# Substitutions in a minibinder against a Planctomycetota RNA-binding protein

A tryptophan, set among leucines and phenylalanines near the C-terminus, is the most distinctive residue of this binding site. The target was an RNA-binding protein from Planctomycetota, possibly a single domain of it, and the binder was a 91-residue minibinder with two helices. No binding measurements were used here, and every structure and effect is a prediction.

Target sequence: MFIIDGHNLLHTIYKLEGDSGAISDVSLCRILGRYFTLTGDKGEIIFDGTGPPDKGEFDNISNLEVFFAGMGTDADTVIEDKIIANTAPKRLTIVSSDRRLRTAAHKRKAISMKSDVFWNDVQKQLSRKKPAKEPTEKRQGLNEGETEQWLEFFGFGQ

Starting binder sequence: GKKERKILLSMYKFLLRNIENLYEIFGKLYIYSGDKTKRYKKDFAEEGDDVPEDDKEGLQSDITAYKVAKAFVKKYKRHIKKVQKAIKKLQ

The two are predicted to dock like this:
């Protein structure tokens, strides 16, 4: 079972992909749902903060459970607590590039996977088995590069 | 004319929604990178030469990402204000 540091992964994707890597937490979770469905794995992803008031977009993602750490703690602490409390930690794969979480995983003999290694496998699996046709989901809007083009076109870019 | 104004208003509202989404994304990246970078700079200074090279490179990459996210947060905050003002003039 995978336990994923949500903001660490979002940050890693941005570093790897630049303009195209600025994706939302909801978009990431939908991608991971498809990935885990393909691989037959299950995951938990933990984000800092309280999340949106209505978390409905996160509740129906196959093979992925989404958690928000809340105001009194952070995702690192929640993940550490899950590693410590697990009765079979050798079956866990902890996804983060954060040294704190890599150390916590090693201490309990869980598998530690860096976020860039994980993301590369996600992209590999989805491109290998992805349908040739476009997704049925409606477009959600402009990416960062498209947004910049619109700003320039309408004279807002200065 | 009235048709052209309605079309432009619709385009500005769509643009505003997309800038606001990007502002939220980069805002979260900015907060995350800032907190992690600050903690790890302190930890690495205390560990000195014992810090693995991969961890040093990771920290440097995180510092760069923090600076970029900060710049985008500032930029999109300005653009939100400009587009909101333009929408108000069209209404």
């Amino acid at each position: 079972m995978f336990i994923i540091d949500g903001h660490n992964l979002l940050h890693t994707i941005y570093k790897l992909e630049g303009d195209s890597g600025a994706i939302s937490d909801v978009s990431l979770c939908r991608i991971l749902g498809r990935y885990f469905t393909l691989t037959g794995d299950k995951g938990e992803i933990i984000f800092d903060g309280t999340g949106p008031p209505d978390k409905g977009e996160f509740d129906n993602i196959s093979n992925l459970e989404v958690f928000f750490a809340g105001m009194g703690t952070d995702a690192d602490t929640v993940i550490e607590d899950k590693i410590i409390a697990n009765t079979a930690p050798k079956r866990l794969t902890i996804v983060s590039s954060d040294r704190r979480l890599r150390t916590a995983a090693h201490k309990r003999k869980a598998i530690s996977m860096k976020s860039d290694v994980f993301w590369n496998d996600v992209q590999k699996q989805l491109s290998r088995k992805k349908p040739a046709k476009e997704p049925t989901e409606k477009r959600q809007g402009l990416n960062e590069g498209e947004t910049e083009q619109w700003l320039e076109f309408f004279g807002f870019g200065q | 004319g009235k048709k052209e104004r309605k079309i432009l208003l619709s385009m500005y509202k769509f643009l505003l929604r997309n800038i606001e989404n990007l502002y939220e994304i980069f805002g979260k990246l900015y907060i995350y990178s800032g907190d992690k970078t600050k903690r790890y700079k302190k930890d690495f200074a205390e560990e000195g030469d014992d810090v693995p090279e991969d961890d040093k490179e990771g920290l440097q990459s995180d510092i760069t990402a923090y600076k970029v996210a900060k710049a985008f947060v500032k930029k999109y905050k300005r653009h939100i204000k400009k587009v909101q003002k333009a929408i108000k003039k069209l209404q």

In the starting model, binder helix 1 ran from the hydrophobic residues around target W150, past target Y14 and H11, to a charged region containing target D98 and R99. Helix 2 returned along the same site. Each candidate was built on the best design available at that point, called the baseline, and compared with it.

## The hydrophobic patch and the surroundings of target E144

The binder was changed by Y12K, and a large impairment of binding was predicted. Y12, in helix 1, had rested against target F154 and F156, whereas the lysine candidate could not be placed reliably on the target. A charged side chain was probably a poor replacement for a ring beside two phenylalanines.

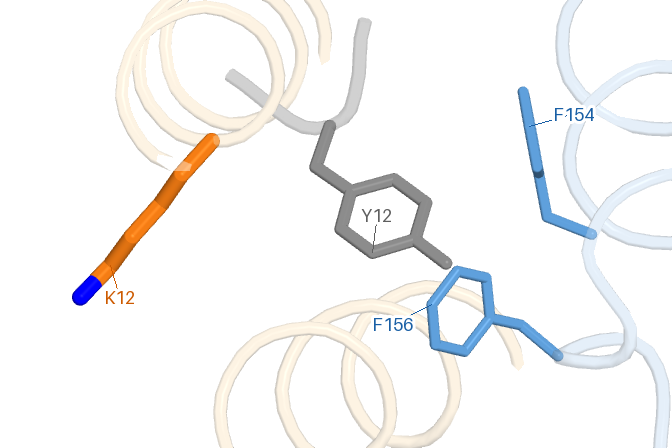
Y12K is laid onto the earlier design's pose, with the old side chain in gray, the new one in orange, and target F154 and F156 in blue. The close-ups each come from a single predicted structure, whose polar contacts are dashed; some don't hold up in repeat predictions, and the text doesn't count them.

Modelling of F26Y against the target placed it above the baseline. The tyrosine kept the phenylalanine's packing against target Y14, A22 and E144 and added a hydrogen bond to E144. Two salt bridges were lost, from binder R39 to target D76 and from binder K75 to target E144. A ring with a polar tip apparently suited this partly acidic surface, and F26Y was carried forward.

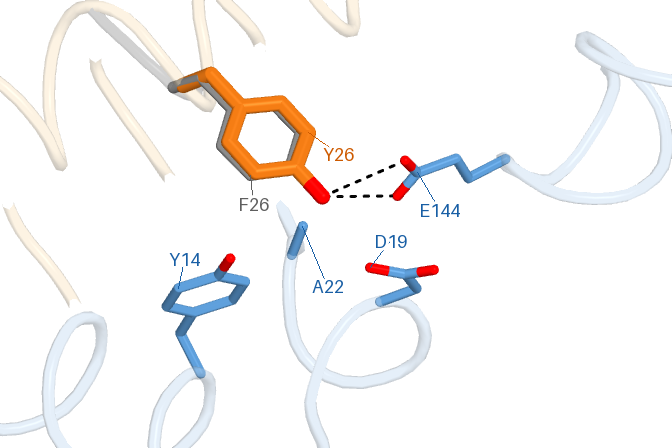
F26Y is shown with target Y14, D19, A22 and E144.

Predicted binding after Y76L was about the same. Y76, in helix 2, had formed hydrogen bonds to target E144 and E148, while leucine made no lasting contact. Binder F72 came to lie against E144 as binder L22 and Y26 lost their packing there. The Y76 hydrogen bonds seemed to offer little net benefit, and the baseline was retained.

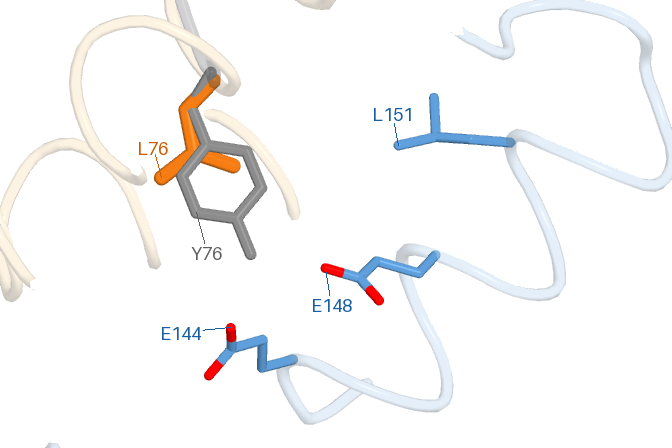
Y76L is shown with target E144, E148 and L151.

The computed verdict on Y26K was that binding worsened greatly. Tyrosine had touched target Y14, A22 and E144, but with lysine no dependable bound arrangement emerged. Although a positive charge might appear to suit E144, it presumably could not replace the broad packing surface of a ring.

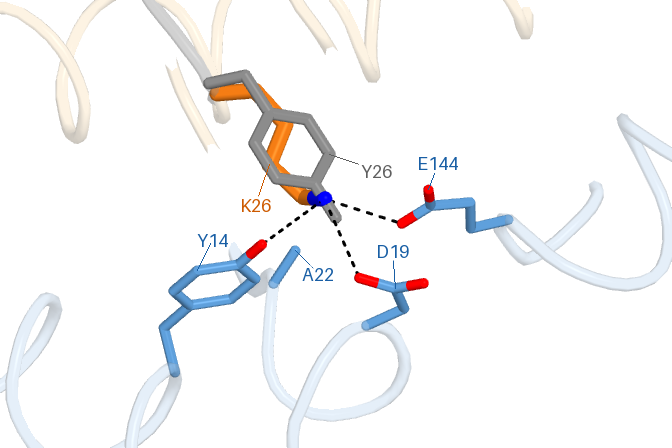
Y26K is shown with target Y14, D19, A22 and E144.

## Around target H11 and the edges of the site

The prediction for D62Y was that binding went up sharply. In helix 2, aspartate had touched target H11 and formed a salt bridge with target K15. Tyrosine gave up that bridge, stayed against H11 and hydrogen-bonded to target N8 and D98. Binder K36 also moved away from the like charge of K15 and gained contacts with target D76 and D98, although binder S33 and R39 each lost a polar contact. The larger side chain plausibly filled the space beside H11 better, and removing a negative charge near D98 may have helped. D62Y joined the baseline.

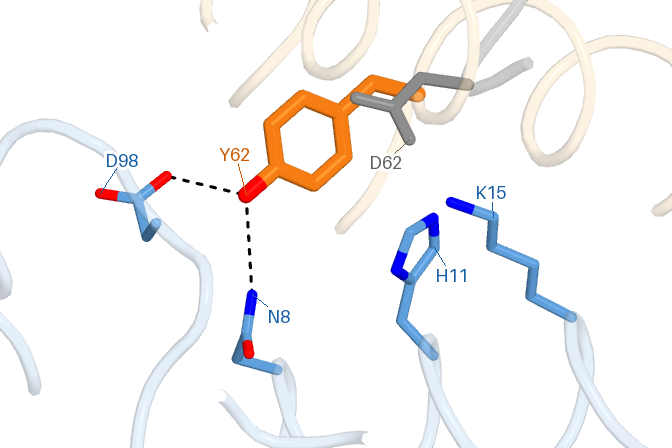
D62Y is shown with target N8, H11, K15 and D98.

Given I25M, binding was expected to be greatly diminished. I25, in helix 1, had fitted against A22, I23 and S24 in a target loop, and methionine kept only the latter two. A new salt bridge between binder D43 and target R99 did not compensate. The branched isoleucine probably matched the loop better than a long, flexible chain.

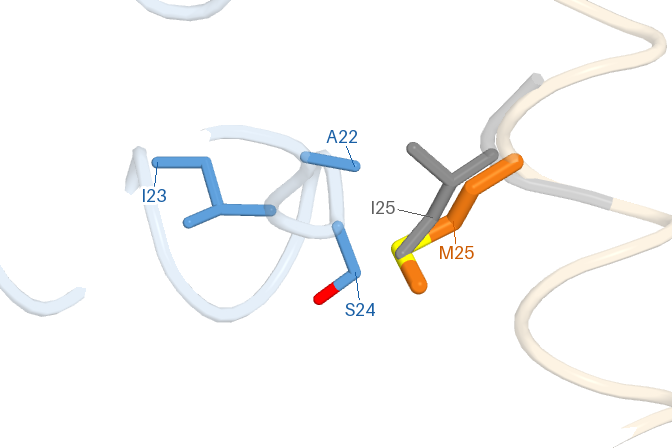
I25M is shown with target A22, I23 and S24.

Changing the binder by K82F had essentially no net effect on predicted binding. Lysine and phenylalanine both merely grazed target F156 and Q158. This helix 2 position appeared too peripheral for a ring to bury useful surface, and K82 was kept.

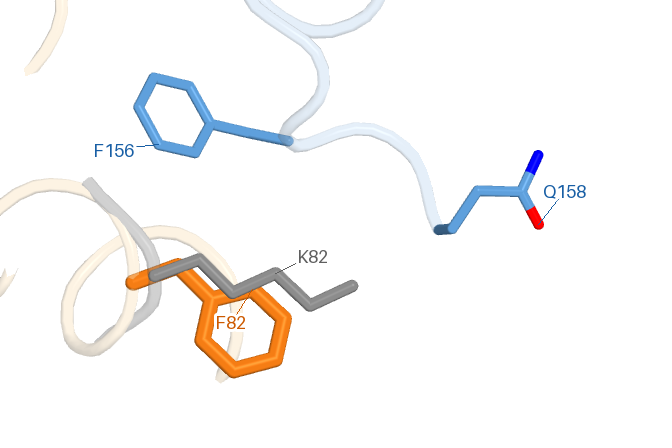
K82F is shown with target F156 and Q158.

The prediction for L29I placed it below the baseline. Leucine, in helix 1, had spanned target H11 and Y14, whereas isoleucine reached only Y14. Because the two side chains are equal in size, the loss was probably a matter of shape, with branching next to the backbone drawing bulk away from H11.

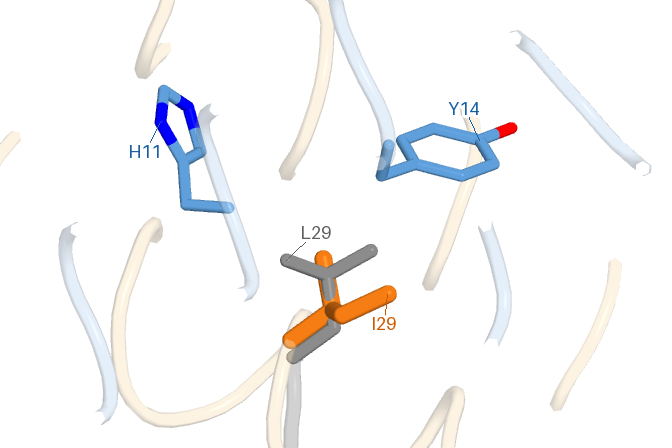
L29I is shown with target H11 and Y14.

## The charged region around target D98 and R99

Modelled binding after Y40E was weaker. Y40, in helix 1, had lain against target D98 and R99, with hydrogen bonds to D98 and the backbone of target R100. Glutamate made none of these contacts and brought a negative charge close to D98, which also lost packing from binder K36 and a hydrogen bond from binder Y62. Repulsion and removal of the ring may both have contributed.

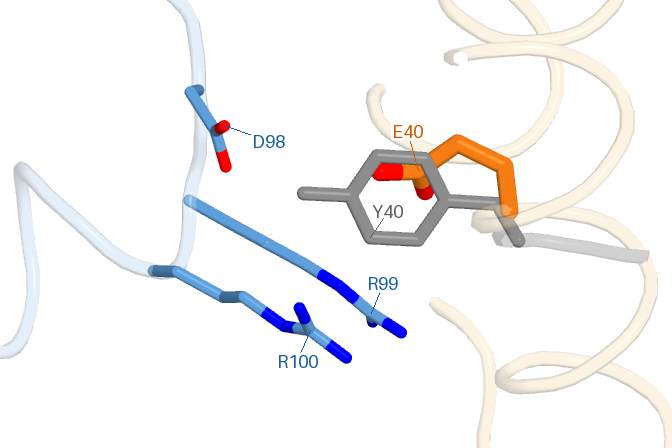
Y40E is shown with target D98, R99 and R100.

For E47M, the verdict was a severe worsening of predicted binding. The helix 1 glutamate had formed a salt bridge with target R99, and methionine found no stable partner. Packing was also lost between binder K28 and target H7, and between binder K36 and Y40 and target D98. The charge pair may therefore have helped to seat this whole stretch of helix.

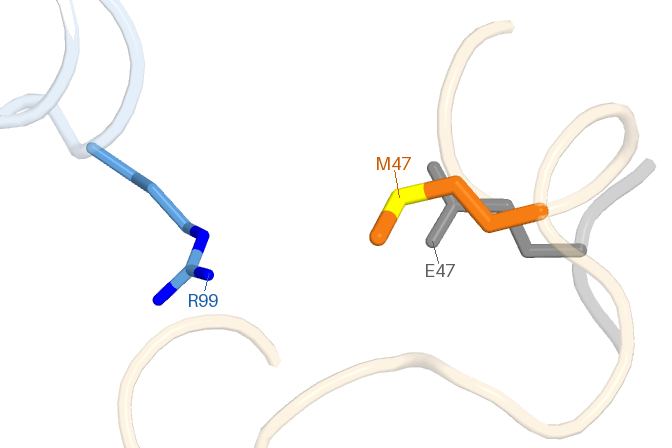
E47M is shown with target R99.

## The target's C-terminal helix and tail

The call for K75R was that computed binding went down. Both side chains formed a salt bridge from helix 2 to target E148, so the local contacts did not explain the decline. Farther away, binder Y40 and Y62 each lost a contact with target D98, while Y40 gained a hydrogen bond to the backbone of target R99.

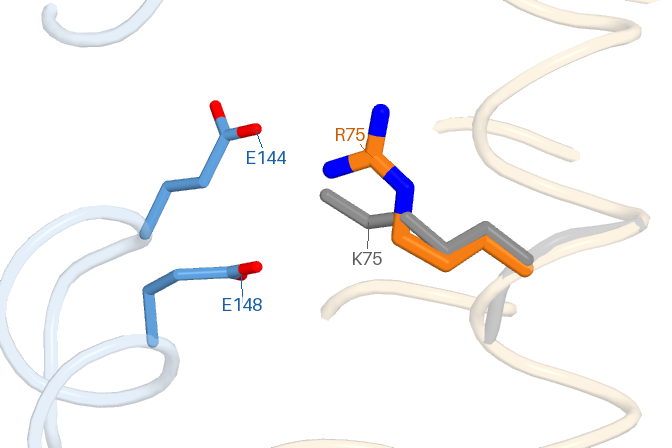
K75R is shown with target E144 and E148.

With K82Y, binding was expected to be essentially unaltered. Lysine had brushed target F156 and Q158, and tyrosine only brushed F156. Like phenylalanine before it, the ring seemed to find little to bury here, and the substitution was not adopted.

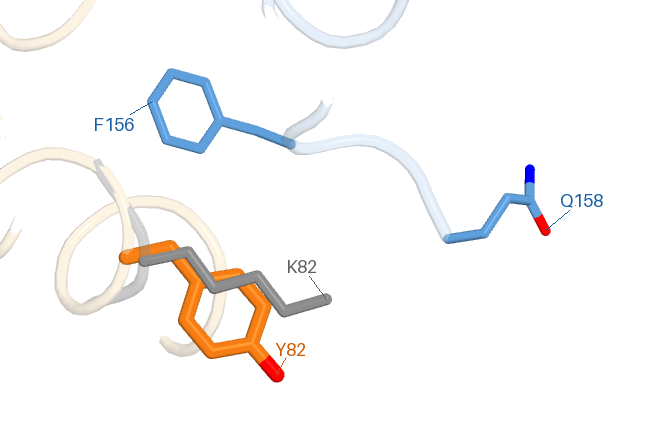
K82Y is shown with target F156 and Q158.

The binder was changed by Y76H, with no appreciable effect on predicted binding. Histidine did not maintain the hydrogen bonds to target E144 and E148. Binder F72 again settled against E144, while binder Y26 lost both its packing and its hydrogen bond there. Together with Y76L, this suggested that contacts around E144 could rearrange at little cost. The baseline kept Y76.

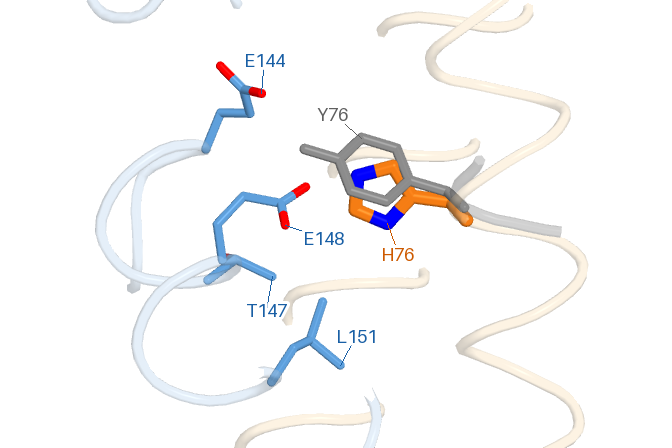
Y76H is shown with target E144, T147, E148 and L151.

## Contacts with target D98 and F156

Modelling placed K36S below the baseline. From helix 1, lysine had formed salt bridges with target D76 and D98, whereas serine held no contact with the target. Binder Y40 also lost its contacts with D98, and binder F44 came away from target R99. A long, positive side chain was probably needed to reach both aspartates.

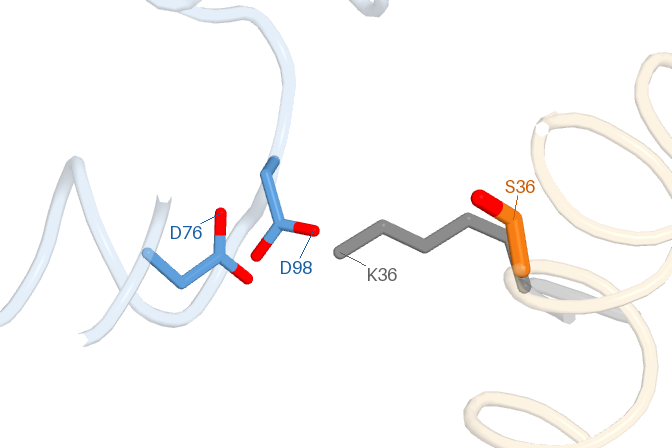
K36S is shown with target D76 and D98.

Computed binding after H79M was about the same. The helix 2 histidine had touched target L151 and hydrogen-bonded to the backbone of target F156, while methionine packed against both residues. Added hydrophobic contact may have balanced the lost hydrogen bond, and H79 was retained.

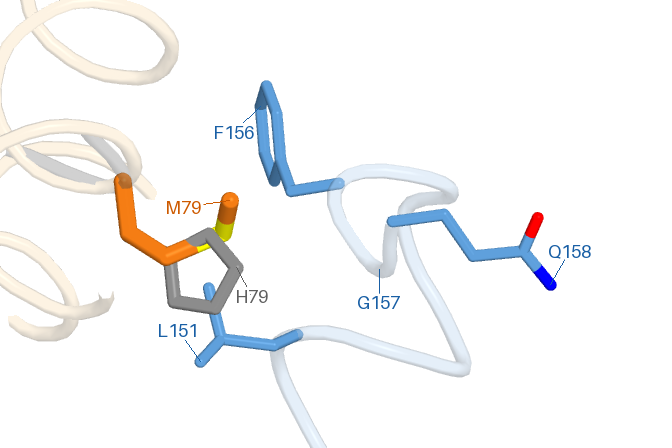
H79M is shown with target L151, F156, G157 and Q158.

The verdict on Y62F was that predicted binding held steady. Phenylalanine stayed against target H11 without the hydrogen bonds to target N8 and D98. Binder K36 and Y40 lost contacts with D98, while binder Y40 and D43 gained polar contacts with target R99. The result suggested that the benefit of D62Y owed more to the ring, or to removal of the aspartate, than to the hydroxyl. Y62 stayed in the baseline.

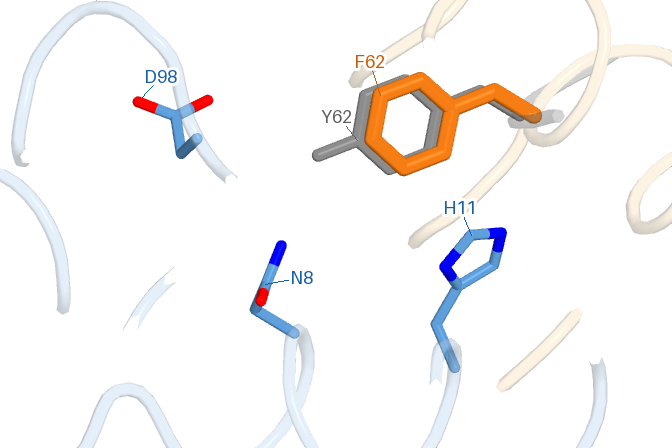
Y62F is shown with target N8, H11 and D98.

## The acidic pair beside target Y14

The call for D43E/F72K was that predicted binding went up. In helix 1, D43 had lacked a lasting contact, and E43 only skimmed target R99. In helix 2, F72 had made marginal contact with target Y14, D19 and E144, whereas K72 formed salt bridges with both acids. Binder Y26 gained a hydrogen bond to D19, and binder Y76 packed against E144. The new charge pairs offered a plausible explanation, but neither substitution was tested alone, so the gain could not be assigned to either. Both were carried forward.

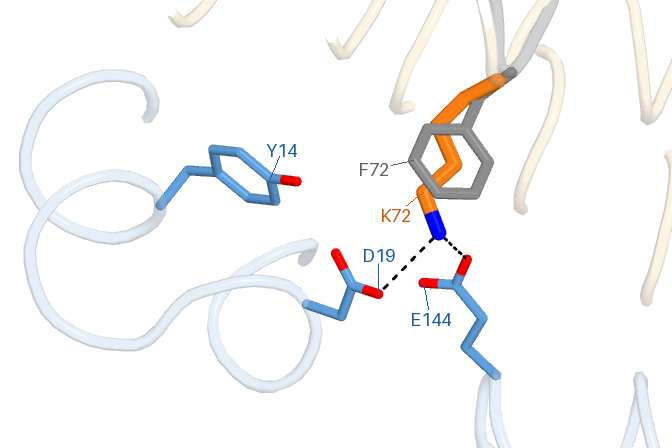
F72K is shown with target Y14, D19 and E144.

Given Y26K on this new baseline, binding was expected to be diminished. This time lysine could be placed, touching and hydrogen-bonding to target Y14 and forming a salt bridge with target E144. It lacked the tyrosine's packing against target A22 and E144 and its hydrogen bond to target D19. The penalty was less severe than before, but in both backgrounds a complementary charge appeared insufficient to replace the ring. Y26 was kept.

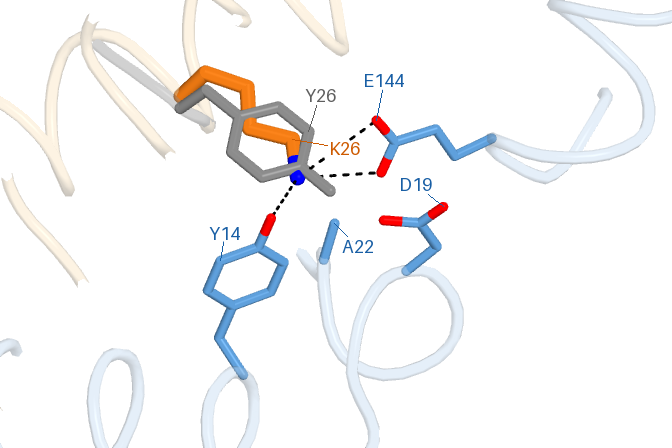
Y26K is shown with target Y14, D19, A22 and E144.

## The interface as a whole

The best design carried F26Y/D43E/D62Y/F72K. It was predicted to bind far better than the starting binder, and its interface was modelled with confidence.

Final binder sequence: GKKERKILLSMYKFLLRNIENLYEIYGKLYIYSGDKTKRYKKEFAEEGDDVPEDDKEGLQSYITAYKVAKAKVKKYKRHIKKVQKAIKKLQ

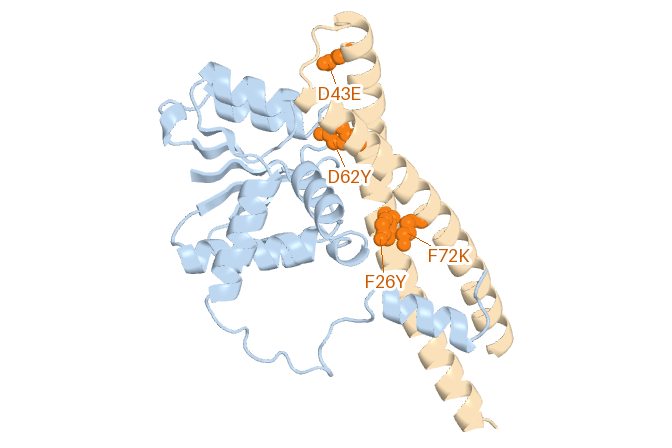
The whole final complex is shown with the target in pale blue, the binder in pale orange and the side chains that differ from the start as orange spheres.

The predictions favored a binder with a closely fitted, largely hydrophobic face along helix 1. Binder L8, M11, Y12, F14, L15 and I19 covered the patch formed by target W150, L151, F154 and F156, although only position 12 was varied. Farther along, the preferred binder residues were isoleucine at 25 against the target loop, tyrosine at 26 between target Y14 and E144, and leucine at 29 across target H11 and Y14. On helix 2, the largest predicted gain came from an aromatic residue at 62 beside target H11, where tyrosine and phenylalanine served about equally.

Around this core, the predictions favored complementary charges, with binder K36 between target D76 and D98, binder E47 against target R99, and lysine over arginine at binder position 75 opposite target E148. They also favored tyrosine at binder position 40 and, as a pair, binder E43 and K72, the latter bridging target D19 and E144. Binder positions 76, 79 and 82 tolerated the substitutions tried but gained nothing from them.

On the predicted evidence, the binder changes to avoid were replacing the rings at 12 or 26 with lysine, placing an acid at 40 beside target D98, and removing the charges at 36 or 47. Even conservative substitutions at 25, 29 and 75 lowered predicted binding, which suggested that this target selects for side-chain shape as well as chemical class.